# Mutations in a nanobody directed at an HMA domain

The target is a Methylobacteriaceae protein containing a heavy-metal-associated (HMA) domain, and the sequence used here may be just one domain of it.

Target sequence: MTVYKVKGMTCAGCARAIERAIRKQVTGNPAVEVDLEKGEVQVGNDADPQIVNFAIEGLGYQVEAVR

The site is a largely helical surface where hydrophobic side chains lie among charged and polar ones. The binder is a nanobody (VHH) with three variable loops, CDR1 to CDR3.

Starting binder sequence: EVQLVESGGGLVQPGGSLTLSCAASGFAVSSNAMAWYRQAPGKKRELVAGITSSGRTAYMDSVKGRFTISRDNAKNSVYLQMNSLRAEDTAVYYCATMVVDEDGDDWDPSFLWGQGTLVTVSS

The predicted pose of the binder on its target:
């Protein structure tokens, strides 16, 4: 799993929007898990980090780090 | 009131180049994430390239090194420069921006699409 550190993600609706955006833009039905307490989004290693970054930032959140 | 209009599609030989344009109205391209998608016959629409409001770009693997997304804030437009075109790039290309409709506690992202411009790569 690749971990994306996301600023501004503070609610359950935010988590669902991020998951939906990633699934709409990344092919292959990626594994997506959102941890609101840590401010982290985990996406399966097969997902291209550039596309995941774009999906998250397209909603107005900021990806601070990818690890 | 919000509108995206694509242009620049056409017929081109393999190895050729083409520049797509997307004129936006009703919002500023500088303040929104913008993307190009494409849809080939019988396939799902797929992300080709995106540019965020901060200028971060994203490309699908098959177009990296060949396509470049850019924007011109003064013209409120986004462009897709396509080089080294291949037959598999044949598709209708759509300009898009992501919009979010707030409805209670559930934010549902959706896309505003242009009408599309056809790119055909054929020998």
């Amino acid at each position: 799993m690749t971990v994306y550190k996301v600023k501004g993600m503070t609610c359950a609706g935010c988590a669902r929007a991020i998951e939906r955006a990633i699934r709409k833009q990344v092919t292959g039905n990626p594994a997506v898990e959102v941890d609101l307490e840590k401010g982290e989004v985990q996406v399966g290693n097969d997902a291209d980090p550039q596309i995941v970054n774009f999906a998250i930032e397209g909603l107005g959140y900021q990806v601070e780090a990818v690890r | 009131e919000v509108q995206l209009v694509e242009s620049g599609g056409g017929l081109v030989q393999p190895g050729g180049s083409l520049t797509l344009s997307c004129a936006a109205s009703g919002f500023a391209v500088s303040s929104n994430a913008m993307a190009w998608y494409r849809q080939a016959p019988g396939k799902k629409r797929e992300l080709v390239a995106g540019i965020t409001s901060s200028g971060r770009t994203a490309y699908m693997d098959s177009v990296k090194g060949r396509f470049t997304i850019s924007r011109d804030n003064a013209k409120n437009s986004v462009y897709l420069q396509m080089n080294s075109l291949r037959a598999e790039d044949t598709a209708v290309y759509y300009c898009a921006t992501m919009v979010v409709d707030e409805d209670g506690d559930d934010w549902d992202p959706s896309f505003l699409w242009g009408q599309g411009t056809l790119v055909t790569v054929s020998s």

Residues are numbered sequentially along each chain, rather than by an antibody convention. All structures and outcomes are computed, and none has been confirmed by experiment.

Initially, binder A33, A35, L47 and T52 gather around target F54, while CDR3 reaches target A17, R20, A21, K24, Q25, G58 and L59. Each trial mutates the best design so far, called the baseline, and is compared with it.

## Trial 1: I51->P

Binder I51, a CDR2 residue that only grazes target F54, becomes proline. The mutation is computed to be unfavorable and is dropped. No reliable binding geometry emerges. Proline lacks a backbone NH, so it may distort the strand that positions neighboring binder T52.

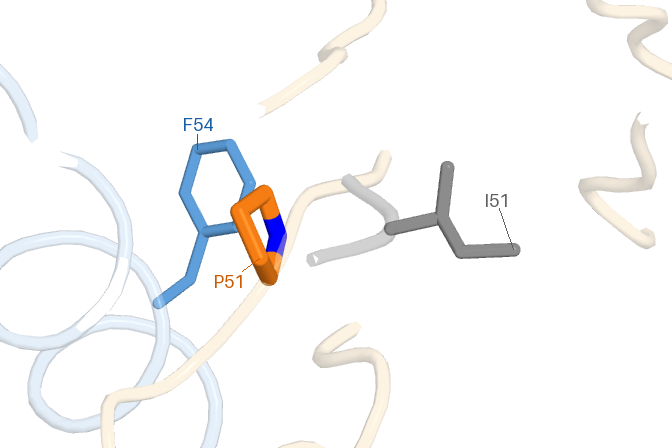
I51->P is overlaid on the earlier pose near target F54, with the old side chain gray, the new one orange and target residues blue. Throughout, dashed lines are the polar contacts of just the one model drawn; some don't hold up in repeat predictions, and the text doesn't count them.

## Trial 2: A28->T/W107->F

Binder A28 in CDR1, which has no persistent target contact, becomes threonine. W107 in CDR3, which brushes target G13, C14, A17 and R20, becomes phenylalanine. Predicted binding is essentially unchanged, so the baseline stays. F107 rests against target A17 and forms a backbone hydrogen bond with R20, suggesting that a smaller ring can be accommodated.

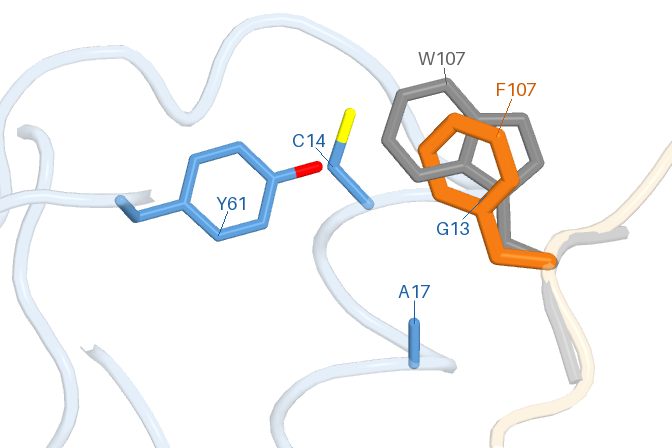
W107->F is shown with target G13, C14, A17 and Y61.

## Trial 3: F111->L

Leucine replaces binder F111, a CDR3 residue lying against target Q25. The change is computed to be about neutral and is not adopted. L111 keeps the same partner, so this contact probably does not require an aromatic ring.

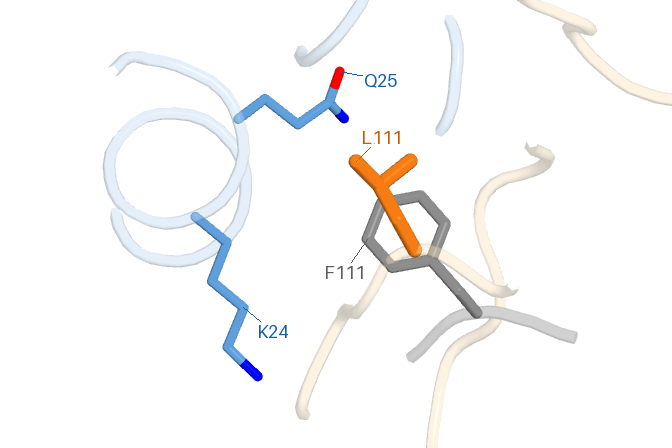
F111->L appears beside target K24 and Q25.

## Trial 4: R56->Q

Binder R56 in CDR2, which forms a salt bridge with target E57, becomes glutamine. This is predicted to stabilize the complex, and the variant becomes the baseline. Q56 hydrogen-bonds to target N53 instead. Elsewhere, binder M98 gains contact with target Q25, and binder D106 forms a backbone hydrogen bond with target R20. The shorter, neutral amide may fit this position better, since an exposed salt bridge can contribute little once a flexible arginine is immobilized and stripped of water.

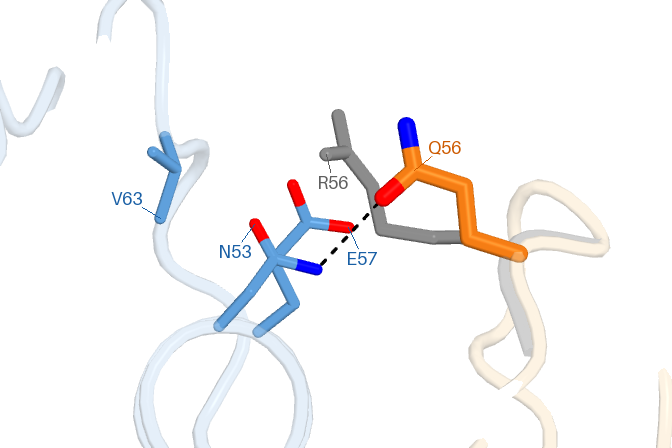
R56->Q is shown with target N53, E57 and V63.

## Trial 5: A35->W/Q56->Y

Tryptophan replaces binder A35, which meets target F54 from CDR1, and tyrosine replaces binder Q56, the hydrogen-bond partner of target N53. The variant is expected to be a weaker binder and is set aside. Its placement on the target is uncertain. Crowding at F54 or loss of the N53 bond could be responsible, but this trial cannot separate them.

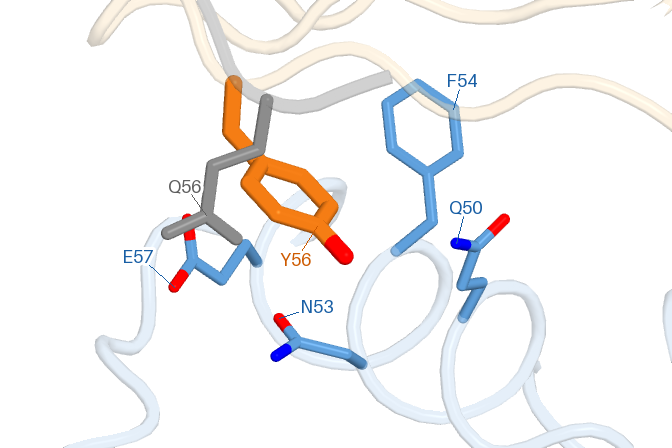
Q56->Y is drawn among target Q50, N53, F54 and E57.

## Trial 6: S54->A

Binder S54 in CDR2, in marginal contact with target E57, loses its hydroxyl to become alanine. Predicted binding stays about level, and the baseline is retained. A54 has no lasting target contact, which suggests that the serine contributes little.

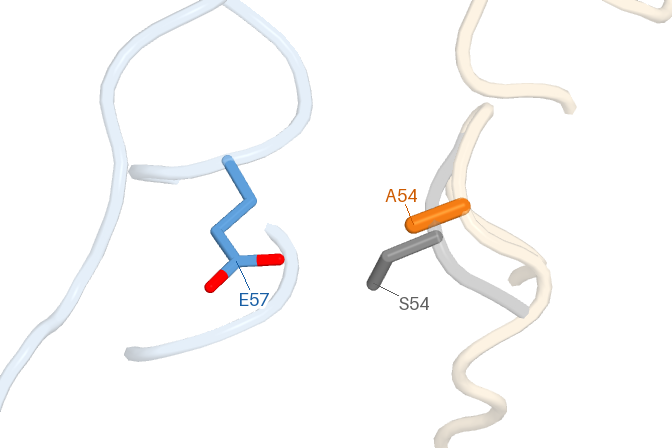
S54->A is shown near target E57.

## Trial 7: A35->W

Binder A35, which sits against target F54, now becomes tryptophan on its own. The mutation is predicted to destabilize the complex severely and is rejected. No dependable arrangement is found, plausibly because the indole claims space that F54 needs. Tryptophan alone could therefore account for the loss in trial 5, although the milder result there is unexplained.

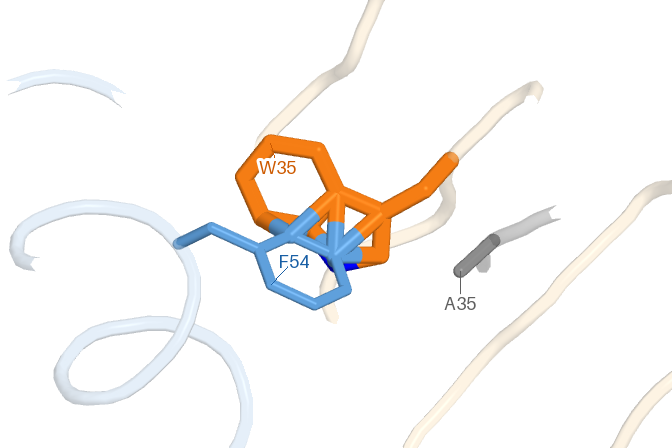
A35->W is shown with target F54.

## Trial 8: T52->Y/W107->F

Binder T52 in CDR2, touching target F54, becomes tyrosine. Binder W107, which in this baseline lies against target G13 and C14, becomes phenylalanine. Predicted binding is far weaker, and neither mutation is kept. The complex cannot be modelled with confidence. Because F107 is tolerated in trial 2, a bulky tyrosine beside F54 is the likelier cause, though it is not tested alone.

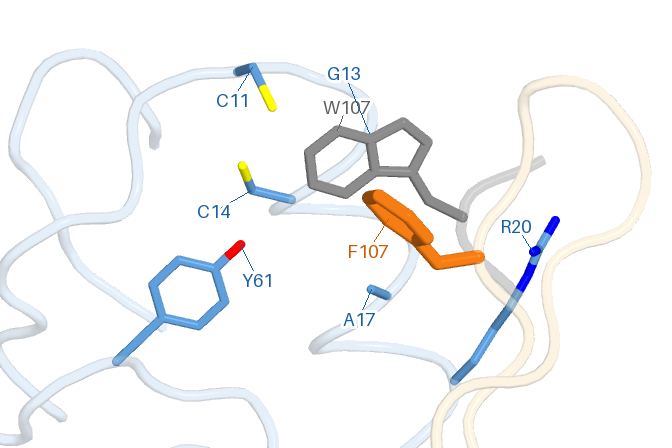
W107->F appears with target C11, G13, C14, A17, R20 and Y61.

## Trial 9: T52->M

Methionine replaces binder T52 at its contact with target F54. The change is computed to be strongly unfavorable, so threonine stays. The variant has no well-defined binding mode. Together with the tyrosine result, this suggests that the position has room for a short side chain but not a long one, even if flexible.

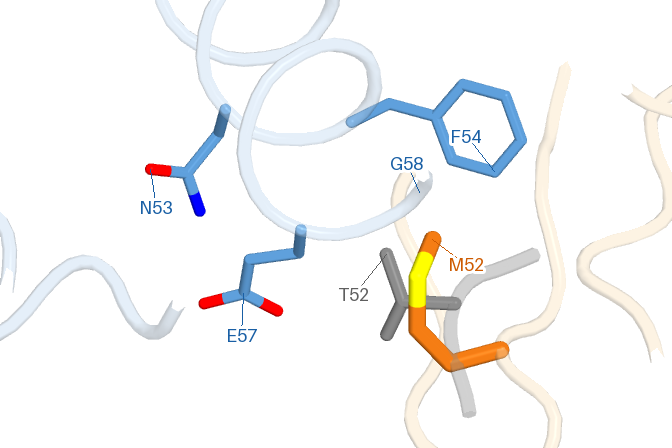
T52->M is drawn with target N53, F54, E57 and G58.

## Trial 10: D106->E

Binder D106 in CDR3, linked to target R20 by a backbone hydrogen bond, is lengthened to glutamate. This is predicted to diminish binding and is not carried forward. The new contacts cannot be assigned reliably. As the charge is conserved, the shorter aspartate may better support the local loop shape.

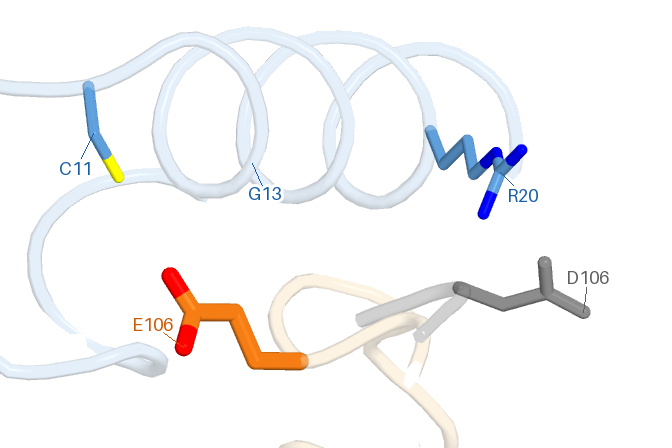
D106->E is overlaid on the earlier pose with target C11, G13 and R20.

## Trial 11: A58->S

Binder A58, a CDR2 residue nestled against target Q50, becomes serine. The variant is expected to be a much weaker binder and is discarded. No convincing complex is obtained. One possibility is that the added hydroxyl is shielded from water without finding a hydrogen-bond partner.

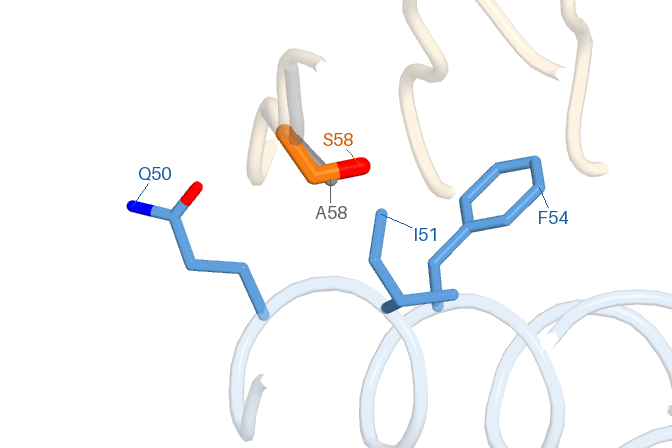
A58->S is superimposed on the earlier pose beside target Q50, I51 and F54.

## Trial 12: M98->V/F111->Y

In CDR3, valine replaces binder M98, which contacts target A21, Q25 and L59, and tyrosine replaces binder F111, which also meets Q25. The pair is computed to be unfavorable, leaving the baseline in place. The binding geometry is unresolved. Valine may lack methionine's reach, or the tyrosine hydroxyl may fit poorly, but neither effect is isolated.

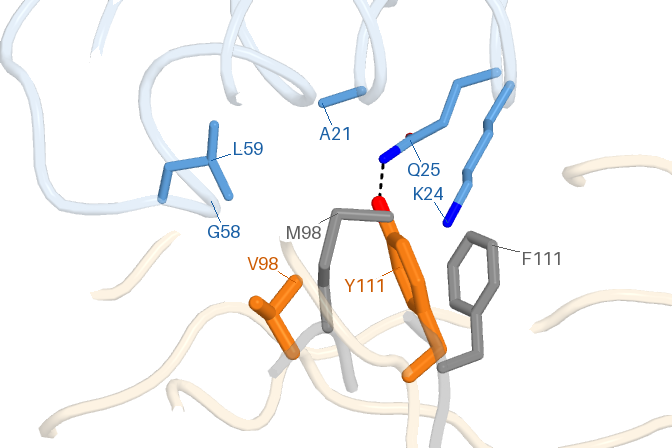
M98->V/F111->Y is shown with target A21, K24, Q25, G58 and L59.

## Trial 13: T57->N

Binder T57 in CDR2, which lightly touches target Q50, becomes asparagine. Predicted binding is weaker, and threonine is retained. N57 still only skims Q50. Binder S54 gains a hydrogen bond to target E57, binder M98 trades target Q25 for G58, and binder D106 loses its backbone bond with target R20. These mixed shifts do not clearly explain the result.

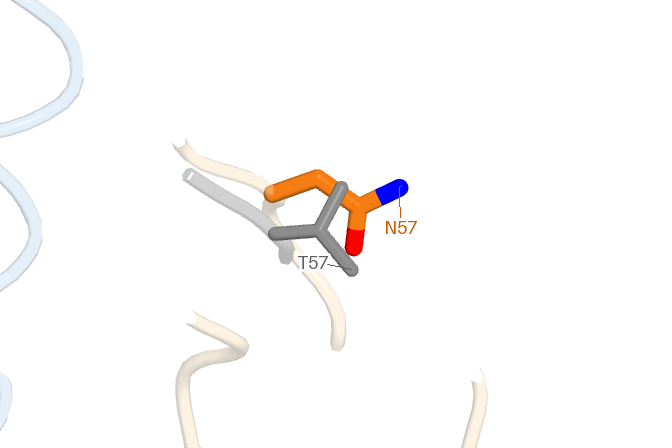
T57->N is shown with no target residue close enough to be drawn.

## Trial 14: S54->R

Arginine replaces binder S54, which makes only glancing contact with target E57. The mutation is predicted to boost binding and joins the baseline. R54 forms a salt bridge with E57 and lies along target Q62. In CDR3, binder D106 gains a salt bridge with target R16, while backbone hydrogen bonds from binder D105 and D106 to target R16 and R20, respectively, disappear. Arginine seems better placed to pair with E57 from here than from binder position 56.

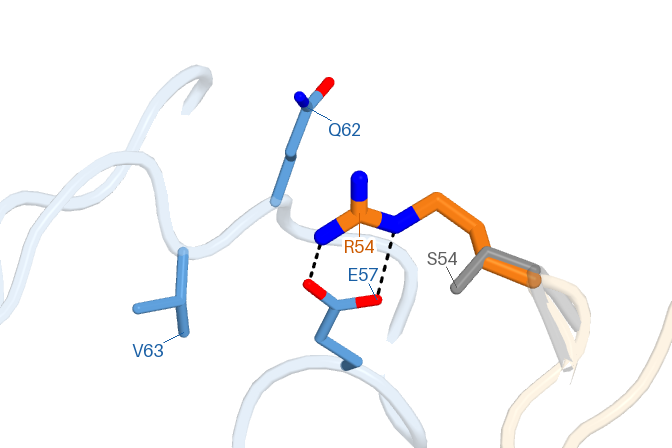
S54->R is drawn with target E57, Q62 and V63.

## Trial 15: G50->D

Binder G50 in CDR2, just within reach of target F54, becomes aspartate. This is predicted to destabilize the complex greatly and is rejected. No trustworthy orientation emerges. A carboxylate next to the hydrophobic F54 ring would probably bring both crowding and a poorly solvated charge.

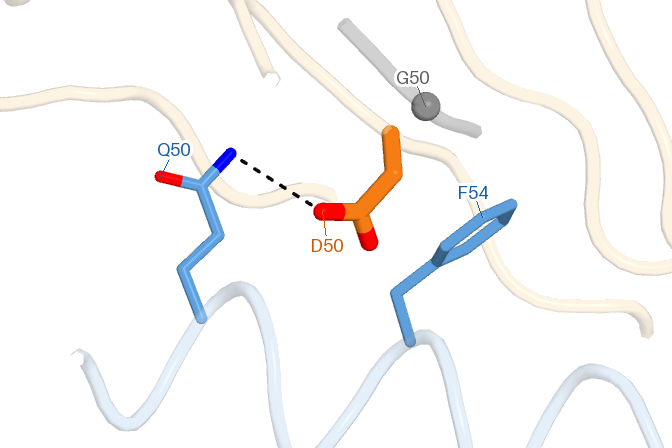
G50->D appears beside target Q50 and F54.

## Trial 16: R54->H

Histidine replaces binder R54, which pairs with target E57 and contacts Q62. The variant is expected to be a weaker binder, so arginine remains. H54 scarcely reaches E57, and binder T52 also loses contact with it. Binder D106 gives up its salt bridge with target R16, while binder D105 regains its backbone bond there. Shorter and mostly uncharged, histidine probably cannot reproduce arginine's interactions.

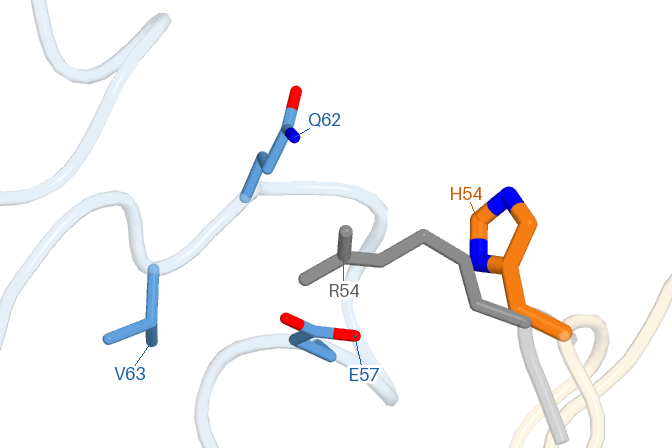
R54->H is shown with target E57, Q62 and V63.

## Trial 17: E102->Y/W107->F

In CDR3, binder E102, which lacks a consistent target contact, becomes tyrosine. Binder W107, now against target A17 with a backbone hydrogen bond to R20, becomes phenylalanine. Predicted binding is stronger, and both mutations enter the baseline. Y102 grazes target L59, while F107 settles against target G13 and C14. The neutral outcome of trial 2 hints that Y102 matters, perhaps by removing a charge near a hydrophobic surface. However, the backgrounds differ and neither mutation is tested alone, so the gain belongs to the pair.

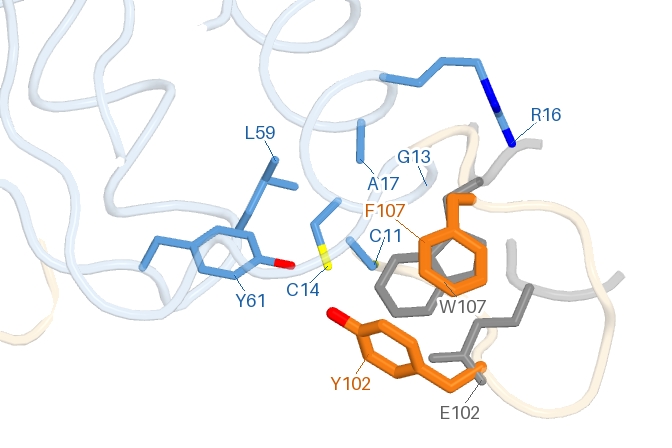
E102->Y/W107->F is drawn with target residues including G13, C14, A17 and L59.

## Trial 18: A33->F/F107->L

Phenylalanine replaces binder A33, which touches target F54 from CDR1, and leucine replaces binder F107, which lies against target G13 and C14. The combination is predicted to diminish binding sharply and is dropped. F33 contacts target F54 and G58, while L107 meets target A17 and makes a backbone hydrogen bond with R20. Binder Y59 gains a backbone bond to target Q50, but binder A58 loses target I51 and binder K64 loses its salt bridge with target D48. The larger residue at 33 may lever that edge away, though a cost from L107 cannot be excluded.

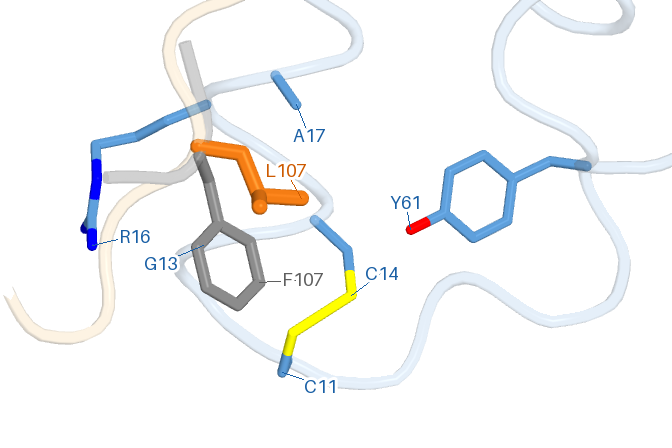
F107->L appears with target C11, G13, C14, R16, A17 and Y61.

## The final design and the target's preferences

The best design comes from trial 17 and carries S54->R/R56->Q/E102->Y/W107->F. It is expected to be a much stronger binder than the starting nanobody, and its interface is modelled with moderate confidence.

Final binder sequence: EVQLVESGGGLVQPGGSLTLSCAASGFAVSSNAMAWYRQAPGKKRELVAGITSRGQTAYMDSVKGRFTISRDNAKNSVYLQMNSLRAEDTAVYYCATMVVDYDGDDFDPSFLWGQGTLVTVSS

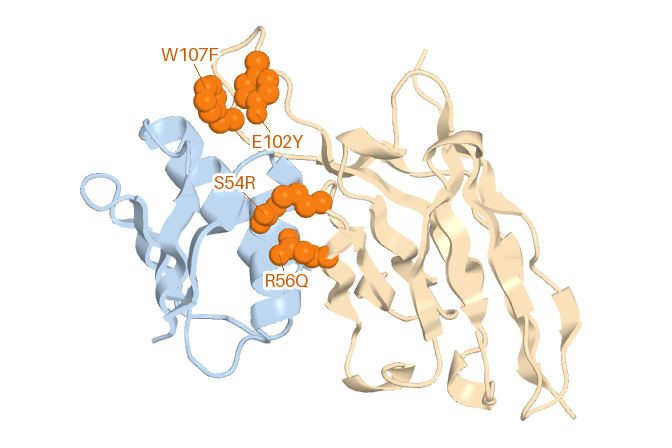
The whole final complex is shown with the target pale blue, the binder pale orange and the mutated side chains as orange spheres.

The predictions favor compact binder residues around target F54, Q50 and I51. Binder A33, A35, G50, T52 and A58 line this region together with framework L47. At the polar rim, they favor a long cation at binder 54, reaching target E57, Q62 and the V63 backbone, and a neutral amide at binder 56 for target N53.

In the favored CDR3, M98 spans target A21, Q25 and L59, aspartate is preferred to glutamate at 106, and aromatic Y102 and F107 are favorable together. Binder 111 accepts phenylalanine or leucine against target Q25. Binder D108 pairs with target R20 and K24, binder P109 covers target A17, R20 and A21, and framework K64 pairs with target D48, although these positions are never varied.

The predictions disfavor proline at binder 51, asparagine at 57 and histidine in place of R54. Above all, they argue against adding bulk at binder 35, 52 and possibly 33, an acidic side chain at 50, or a hydroxyl at 58.